# Designing a nanobody against a DUF4406 protein

An aspartate in a loop near the target's C-terminus stands out at this site, offering a binder both a negative charge and a backbone to hydrogen-bond with. Beside it lies a helix with small residues in the middle and positive charges toward either end. The target is a DUF4406 domain-containing protein from Actinomycetes, and the binder is a 113-residue nanobody (VHH).

Target sequence: MSRSSFYNSEGYPDPTAYMATRHLDHPLLTVLDKPVVYICSPYSGDIKTNVRLARSFSAVAVAKSTVPIAPHLVFPQFMDDEDPLDRELAMQMNHILLSRCDEIWVYQPRISAGMKQEITWAKDAGLPVRFFDIDFTEVTR

Starting nanobody: DVQLQASGGGSVQAGGSLRLSCVASQNIYSMYQMGWYRQVPGSQRERVALIARRVAIYAGSVEGRFTISRDNAKNSIYLQMNNLKPEDSAVYYCRAELRGIYWGQGTQVTVSS

Every structure and binding outcome here is computed rather than measured. Numbering is sequential along each chain, not by an antibody scheme, and residues belong to the nanobody unless marked as the target's.

In the starting model, CDR2 lies against the target helix, with CDR1 at one end of it. Framework residues Tyr37 and Arg47 hold the aspartate, target Asp135, while CDR3 reaches target Lys64 and Thr137. Each mutant is built on the running best and compared with it.

## p.Gln33Leu and p.Ala56Met

Frankly, is p.Gln33Leu with p.Ala56Met bad news for binding?

Result: Yes, predicted binding suffers, and both changes are dropped. Gln33 in CDR1 rests on target Val60 and hydrogen-bonds to the backbone of target Asp135, while Ala56 in CDR2 grazes target Ser56. The mutant has no reliable pose, and the effects of the two changes cannot be separated.

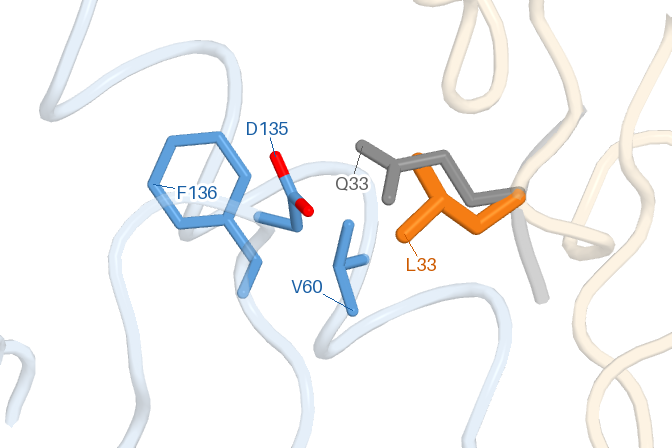
p.Gln33Leu on the earlier pose near target Val60, Asp135 and Phe136, with the old side chain gray, the new one orange and target residues blue. Here and below, any dashes link polar atoms that lie close in one sampled model; a bond that most other predictions lack is treated as absent in the text.

## p.Tyr32Phe and p.Ala52Gly

Do p.Tyr32Phe and p.Ala52Gly make this a better binder?

Result: No, a worse one in the prediction, so neither stays. Tyr32 in CDR1 leans on target Ala63 and Lys64, and Ala52 in CDR2 on target Ala59 and Val60. The mutant loses a hydroxyl and a methyl group and cannot be placed with confidence. Either loss could matter.

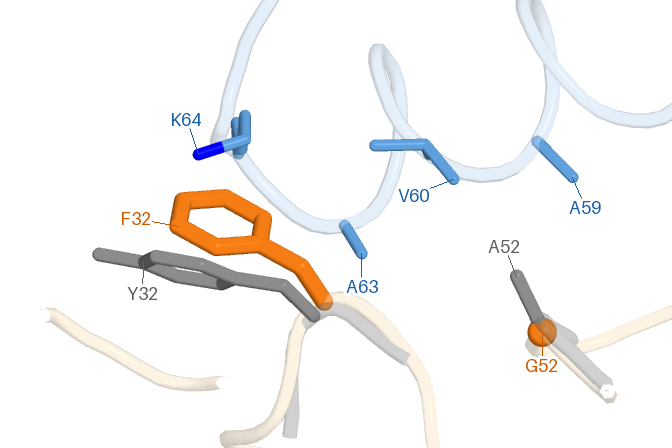
p.Tyr32Phe and p.Ala52Gly on the earlier pose, with target Ala59, Val60, Ala63 and Lys64.

## p.Gln33Tyr

Should I expect p.Gln33Tyr to leave binding intact, or alter it?

Result: Expect it to weaken, so the starting design stands. No dependable pose shows what replaces glutamine's contacts, but an aromatic ring may be too bulky between the target's helix and loop.

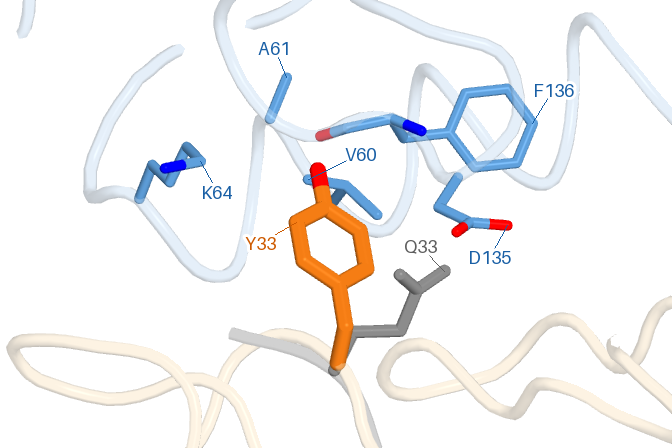
p.Gln33Tyr on the earlier pose, with target Val60, Lys64, Asp135 and Phe136.

## p.Ile57Leu

Is the p.Ile57Leu mutant a poorer binder than the running best?

Result: No, it is predicted to bind better and becomes the running best. Ile57 in CDR2 only brushes target Leu53 and Ser56. Leucine settles against target Arg52, Ser56 and Phe136, and the nanobody's Leu50 also gains contact with that phenylalanine. Branching one carbon farther from the backbone probably fits the same hydrophobic volume more snugly.

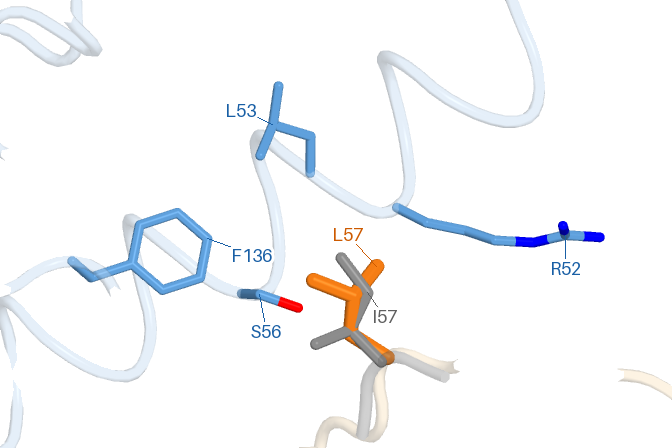
p.Ile57Leu with target Arg52, Leu53, Ser56 and Phe136.

## p.Glu97Pro

I only have budget for mutants that improve binding. Does p.Glu97Pro qualify?

Result: It doesn't; predicted binding falls sharply, and Glu97 stays. This CDR3 glutamate forms a salt bridge with target Lys64 and a hydrogen bond with target Thr137. Proline's side chain can make neither and may also distort the loop, though no trustworthy pose shows this.

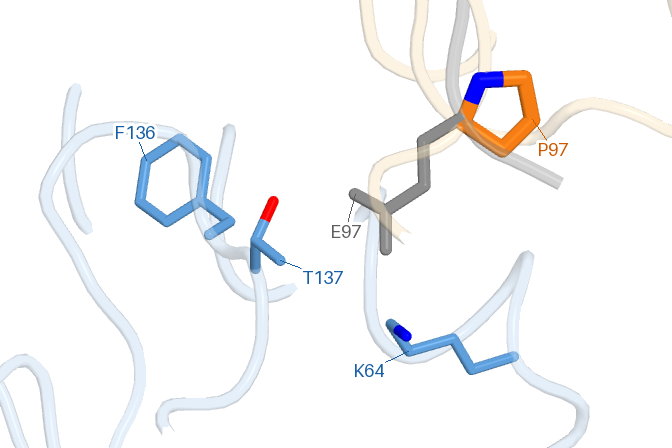
p.Glu97Pro on the earlier pose, with target Lys64, Phe136 and Thr137.

## p.Leu57Tyr and p.Arg95Gln

Does p.Leu57Tyr with p.Arg95Gln sacrifice binding strength?

Result: Yes, much predicted strength is lost, and both are discarded. Leu57 fits between the target's helix and loop, while Arg95 in CDR3 lies against target Asp135 and hydrogen-bonds to target Thr137. The mutant's placement is uncertain. Tyrosine may crowd its space, glutamine may fall short of the loop, or both.

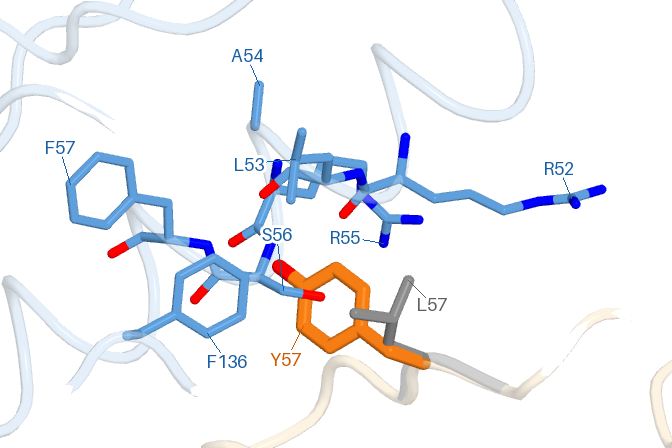
p.Leu57Tyr on the earlier pose, with target Arg52, Leu53, Ser56 and Phe136.

## p.Arg54Glu

Plainly put, is p.Arg54Glu bad news for binding?

Result: Yes, modelled binding suffers badly, so Arg54 remains. This CDR2 arginine sits near target Arg55, and reversing its charge looks like a way to turn repulsion into attraction. Yet no convincing complex emerges, and the contacts do not explain why.

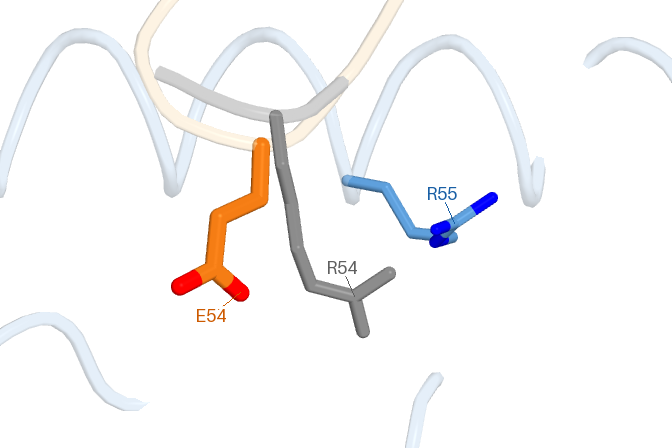
p.Arg54Glu on the earlier pose, with target Arg55.

## p.Ala52Leu

Does p.Ala52Leu make this a better binder?

Result: No, it is predicted to be far worse and is set aside. Ala52 sits directly against target Ala59 on the helix. The mutant has no reliable pose, plausibly because leucine needs more room than this close approach allows.

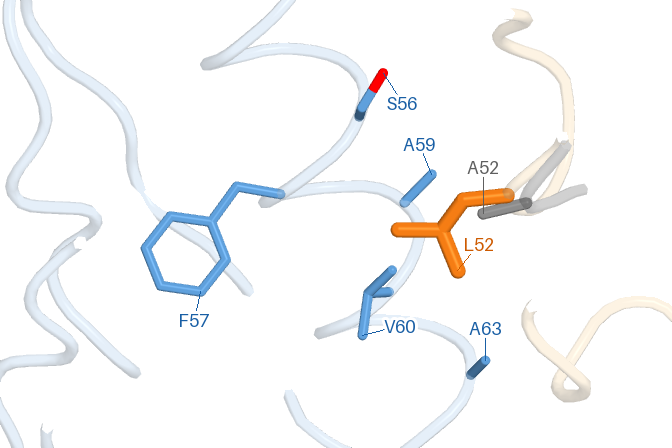
p.Ala52Leu on the earlier pose, with target Ser56, Ala59, Val60 and Ala63.

## p.Arg95His

Should I expect p.Arg95His to leave binding intact, or shift it?

Result: Expect a large shift for the worse, so Arg95 stays. Arginine reaches target Asp135 and Thr137, whereas the mutant cannot be positioned reliably. Histidine is shorter and mostly uncharged, which suggests that reach, positive charge or both matter beside this acidic loop.

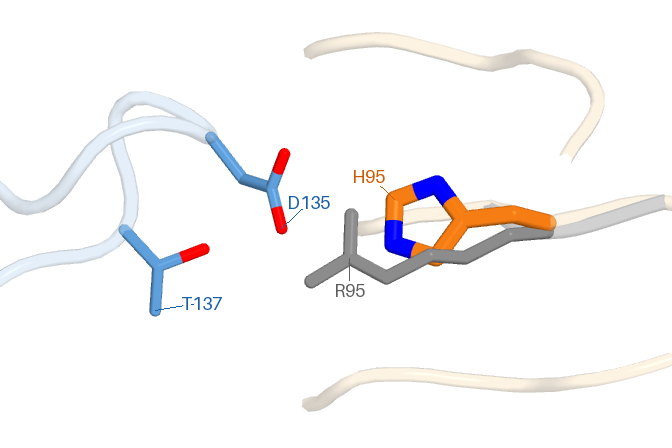
p.Arg95His on the earlier pose, with target Asp135 and Thr137.

## p.Tyr32Asp

Is the p.Tyr32Asp mutant a poorer binder than the running best?

Result: No, computed binding improves, and the change is kept. Tyrosine lies against target Ala63 and Lys64; aspartate keeps the lysine contact and adds a salt bridge to it. That charge pairing appears to outweigh losing the alanine contact and Gln33's contact with target Val60.

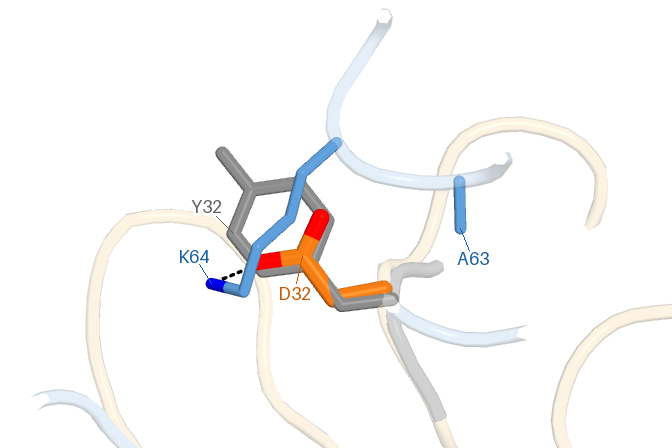
p.Tyr32Asp with target Ala63 and Lys64.

## p.Ala56Pro

My budget covers only mutants that improve binding. Does p.Ala56Pro qualify?

Result: It qualifies; predicted binding goes up, and proline is carried forward. Both residues merely skim target Ser56, so contacts do not account for the gain. Proline restricts the backbone and may hold CDR2 in a favorable shape.

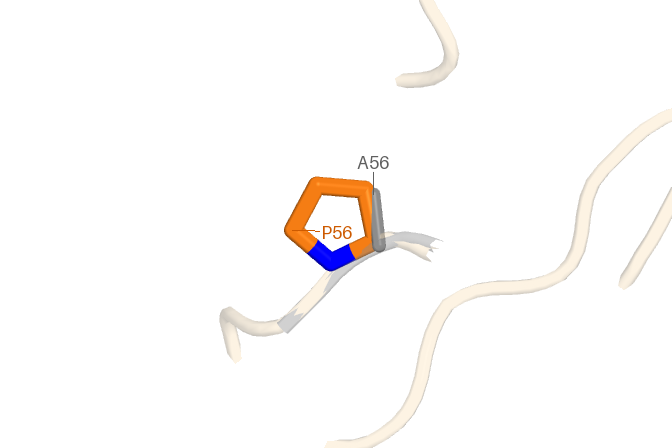
p.Ala56Pro, with no target residue close enough to draw.

## p.Pro56Thr and p.Ile101Phe

Do p.Pro56Thr and p.Ile101Phe sacrifice binding strength?

Result: Yes, modelled strength drops steeply, and neither is kept. Pro56 hardly meets target Ser56, and Ile101 in CDR3 only grazes target Thr137. With no credible pose for the mutant, a looser CDR2 and an ill-fitting phenylalanine both remain possible causes.

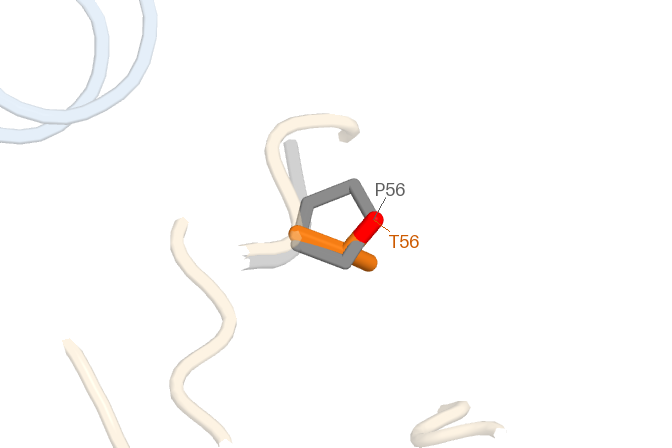
p.Pro56Thr on the earlier pose, with no target residue close enough to draw.

## p.Met31Tyr and p.Asp32Arg

Honestly, is p.Met31Tyr with p.Asp32Arg bad news for binding?

Result: Yes, predicted binding suffers greatly, and the pair is dropped. Met31 in CDR1 just brushes target Ala63, while Asp32 pairs with target Lys64. Arginine would put like charges together there, but the pose is uncertain and the new tyrosine may share the blame.

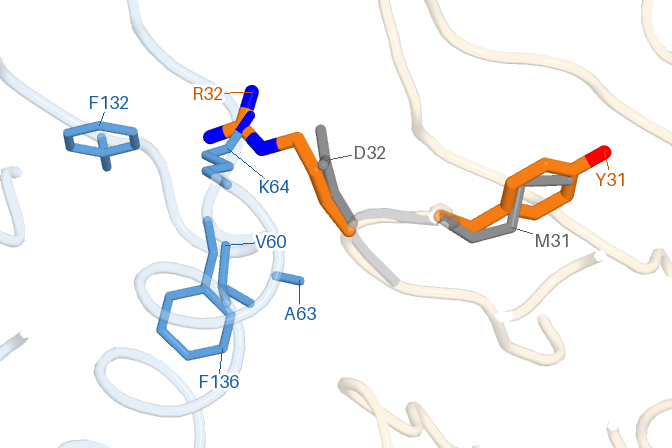
p.Met31Tyr and p.Asp32Arg on the earlier pose, with target Val60, Ala63, Lys64, Phe132 and Phe136.

## p.Pro56Ser

Does p.Pro56Ser make this a better binder?

Result: No, a far worse one by prediction, so Pro56 stays. Proline's light touch on target Ser56 gives way to no lasting contact. In addition, Arg53 loses contact with target Ala63, and Leu57 with target Ser56. Losses on both sides support the idea that proline organizes CDR2.

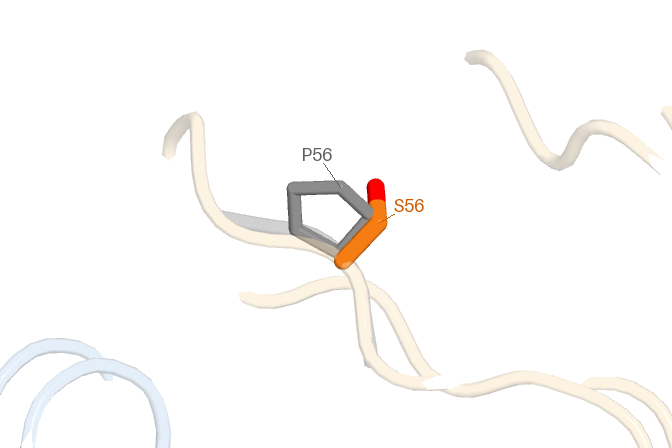
p.Pro56Ser, with no target residue close enough to draw.

## p.Tyr29Ile and p.Gln33Ser

Should I expect p.Tyr29Ile with p.Gln33Ser to leave binding intact, or alter it?

Result: Expect it to improve; this becomes the running best. Position 29 in CDR1 has no stable target contact before or after, and Ser33 gives up glutamine's hydrogen bond to the target Asp135 backbone. However, Arg47 gains packing against target Ile134, and Arg95 against target Asp135. A smaller residue at 33 may let the target loop settle closer, but neither change is tested alone.

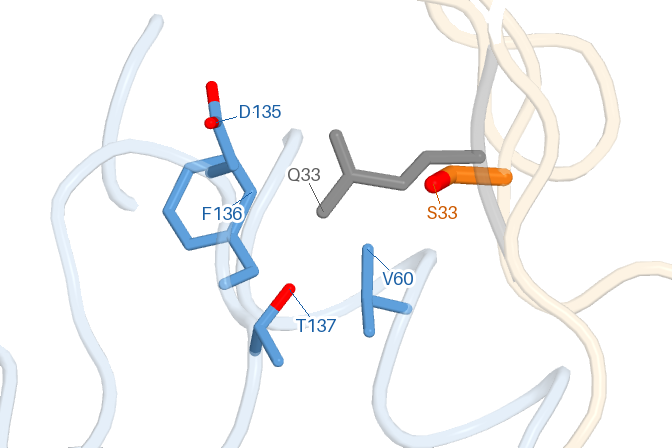
p.Gln33Ser with target Val60, Asp135, Phe136 and Thr137.

## p.Leu50Ala

Is the p.Leu50Ala mutant a poorer binder than the running best?

Result: Yes, much poorer in the model, so Leu50 is retained. This CDR2 leucine presses against target Phe136. The mutant has no dependable pose, but alanine is probably too short to cover that hydrophobic ring.

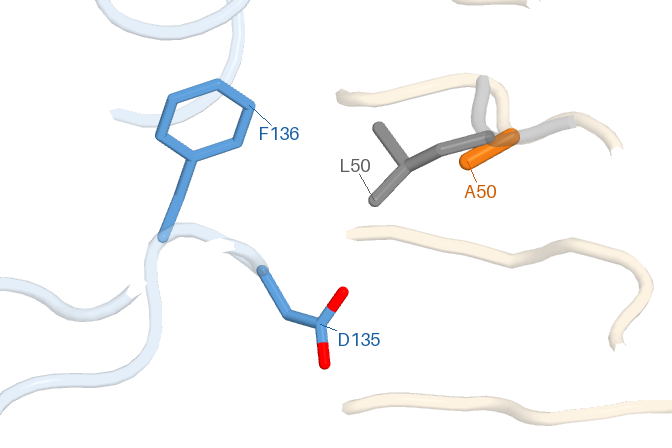
p.Leu50Ala on the earlier pose, with target Asp135 and Phe136.

## p.Arg53Lys

I can only afford mutants that improve binding. Does p.Arg53Lys qualify?

Result: It doesn't; predicted binding is about flat, and Arg53 stays. Either side chain lies across target Ala59, Val62 and Ala63. This nonpolar patch seems to use the hydrocarbon stem that both provide.

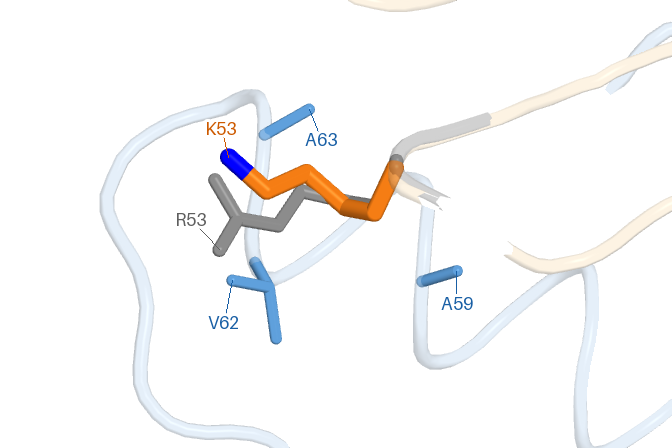
p.Arg53Lys with target Ala59, Val62 and Ala63.

## The overall best

The best design carries p.Tyr29Ile, p.Tyr32Asp, p.Gln33Ser, p.Ala56Pro and p.Ile57Leu. It is predicted to bind far better than the start, with a confidently modelled interface.

Final nanobody: DVQLQASGGGSVQAGGSLRLSCVASQNIISMDSMGWYRQVPGSQRERVALIARRVPLYAGSVEGRFTISRDNAKNSIYLQMNNLKPEDSAVYYCRAELRGIYWGQGTQVTVSS

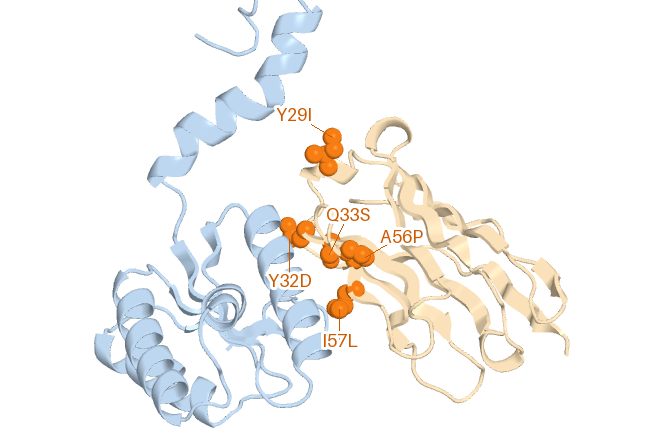
The whole final complex, with the target pale blue, the nanobody pale orange and side chains that differ from the start as orange spheres.

## What this target wants from a binder

Around target Phe136, the predictions favor leucines at 50 and 57. Along the target helix they favor a small Ala52 and a long arginine or lysine at 53, with Val55, never varied, packing alongside. Proline is preferred at 56, probably for loop shape.

Charged and polar contacts surround this packing. Acidic residues at 32 and 97 are favored opposite target Lys64, and Arg95 beside target Asp135 and Thr137. In the model, Tyr37 and Arg47 also hold target Asp135, and Glu63 pairs with target Arg52, though these framework positions are untested. A small serine at 33 is favored in combination with Ile29.

The predictions argue against bulk at 33 or 52, alanine at 50, serine at 56, histidine at 95 and proline at 97. They also disfavor glutamate at 54, however inviting target Arg55 makes it look.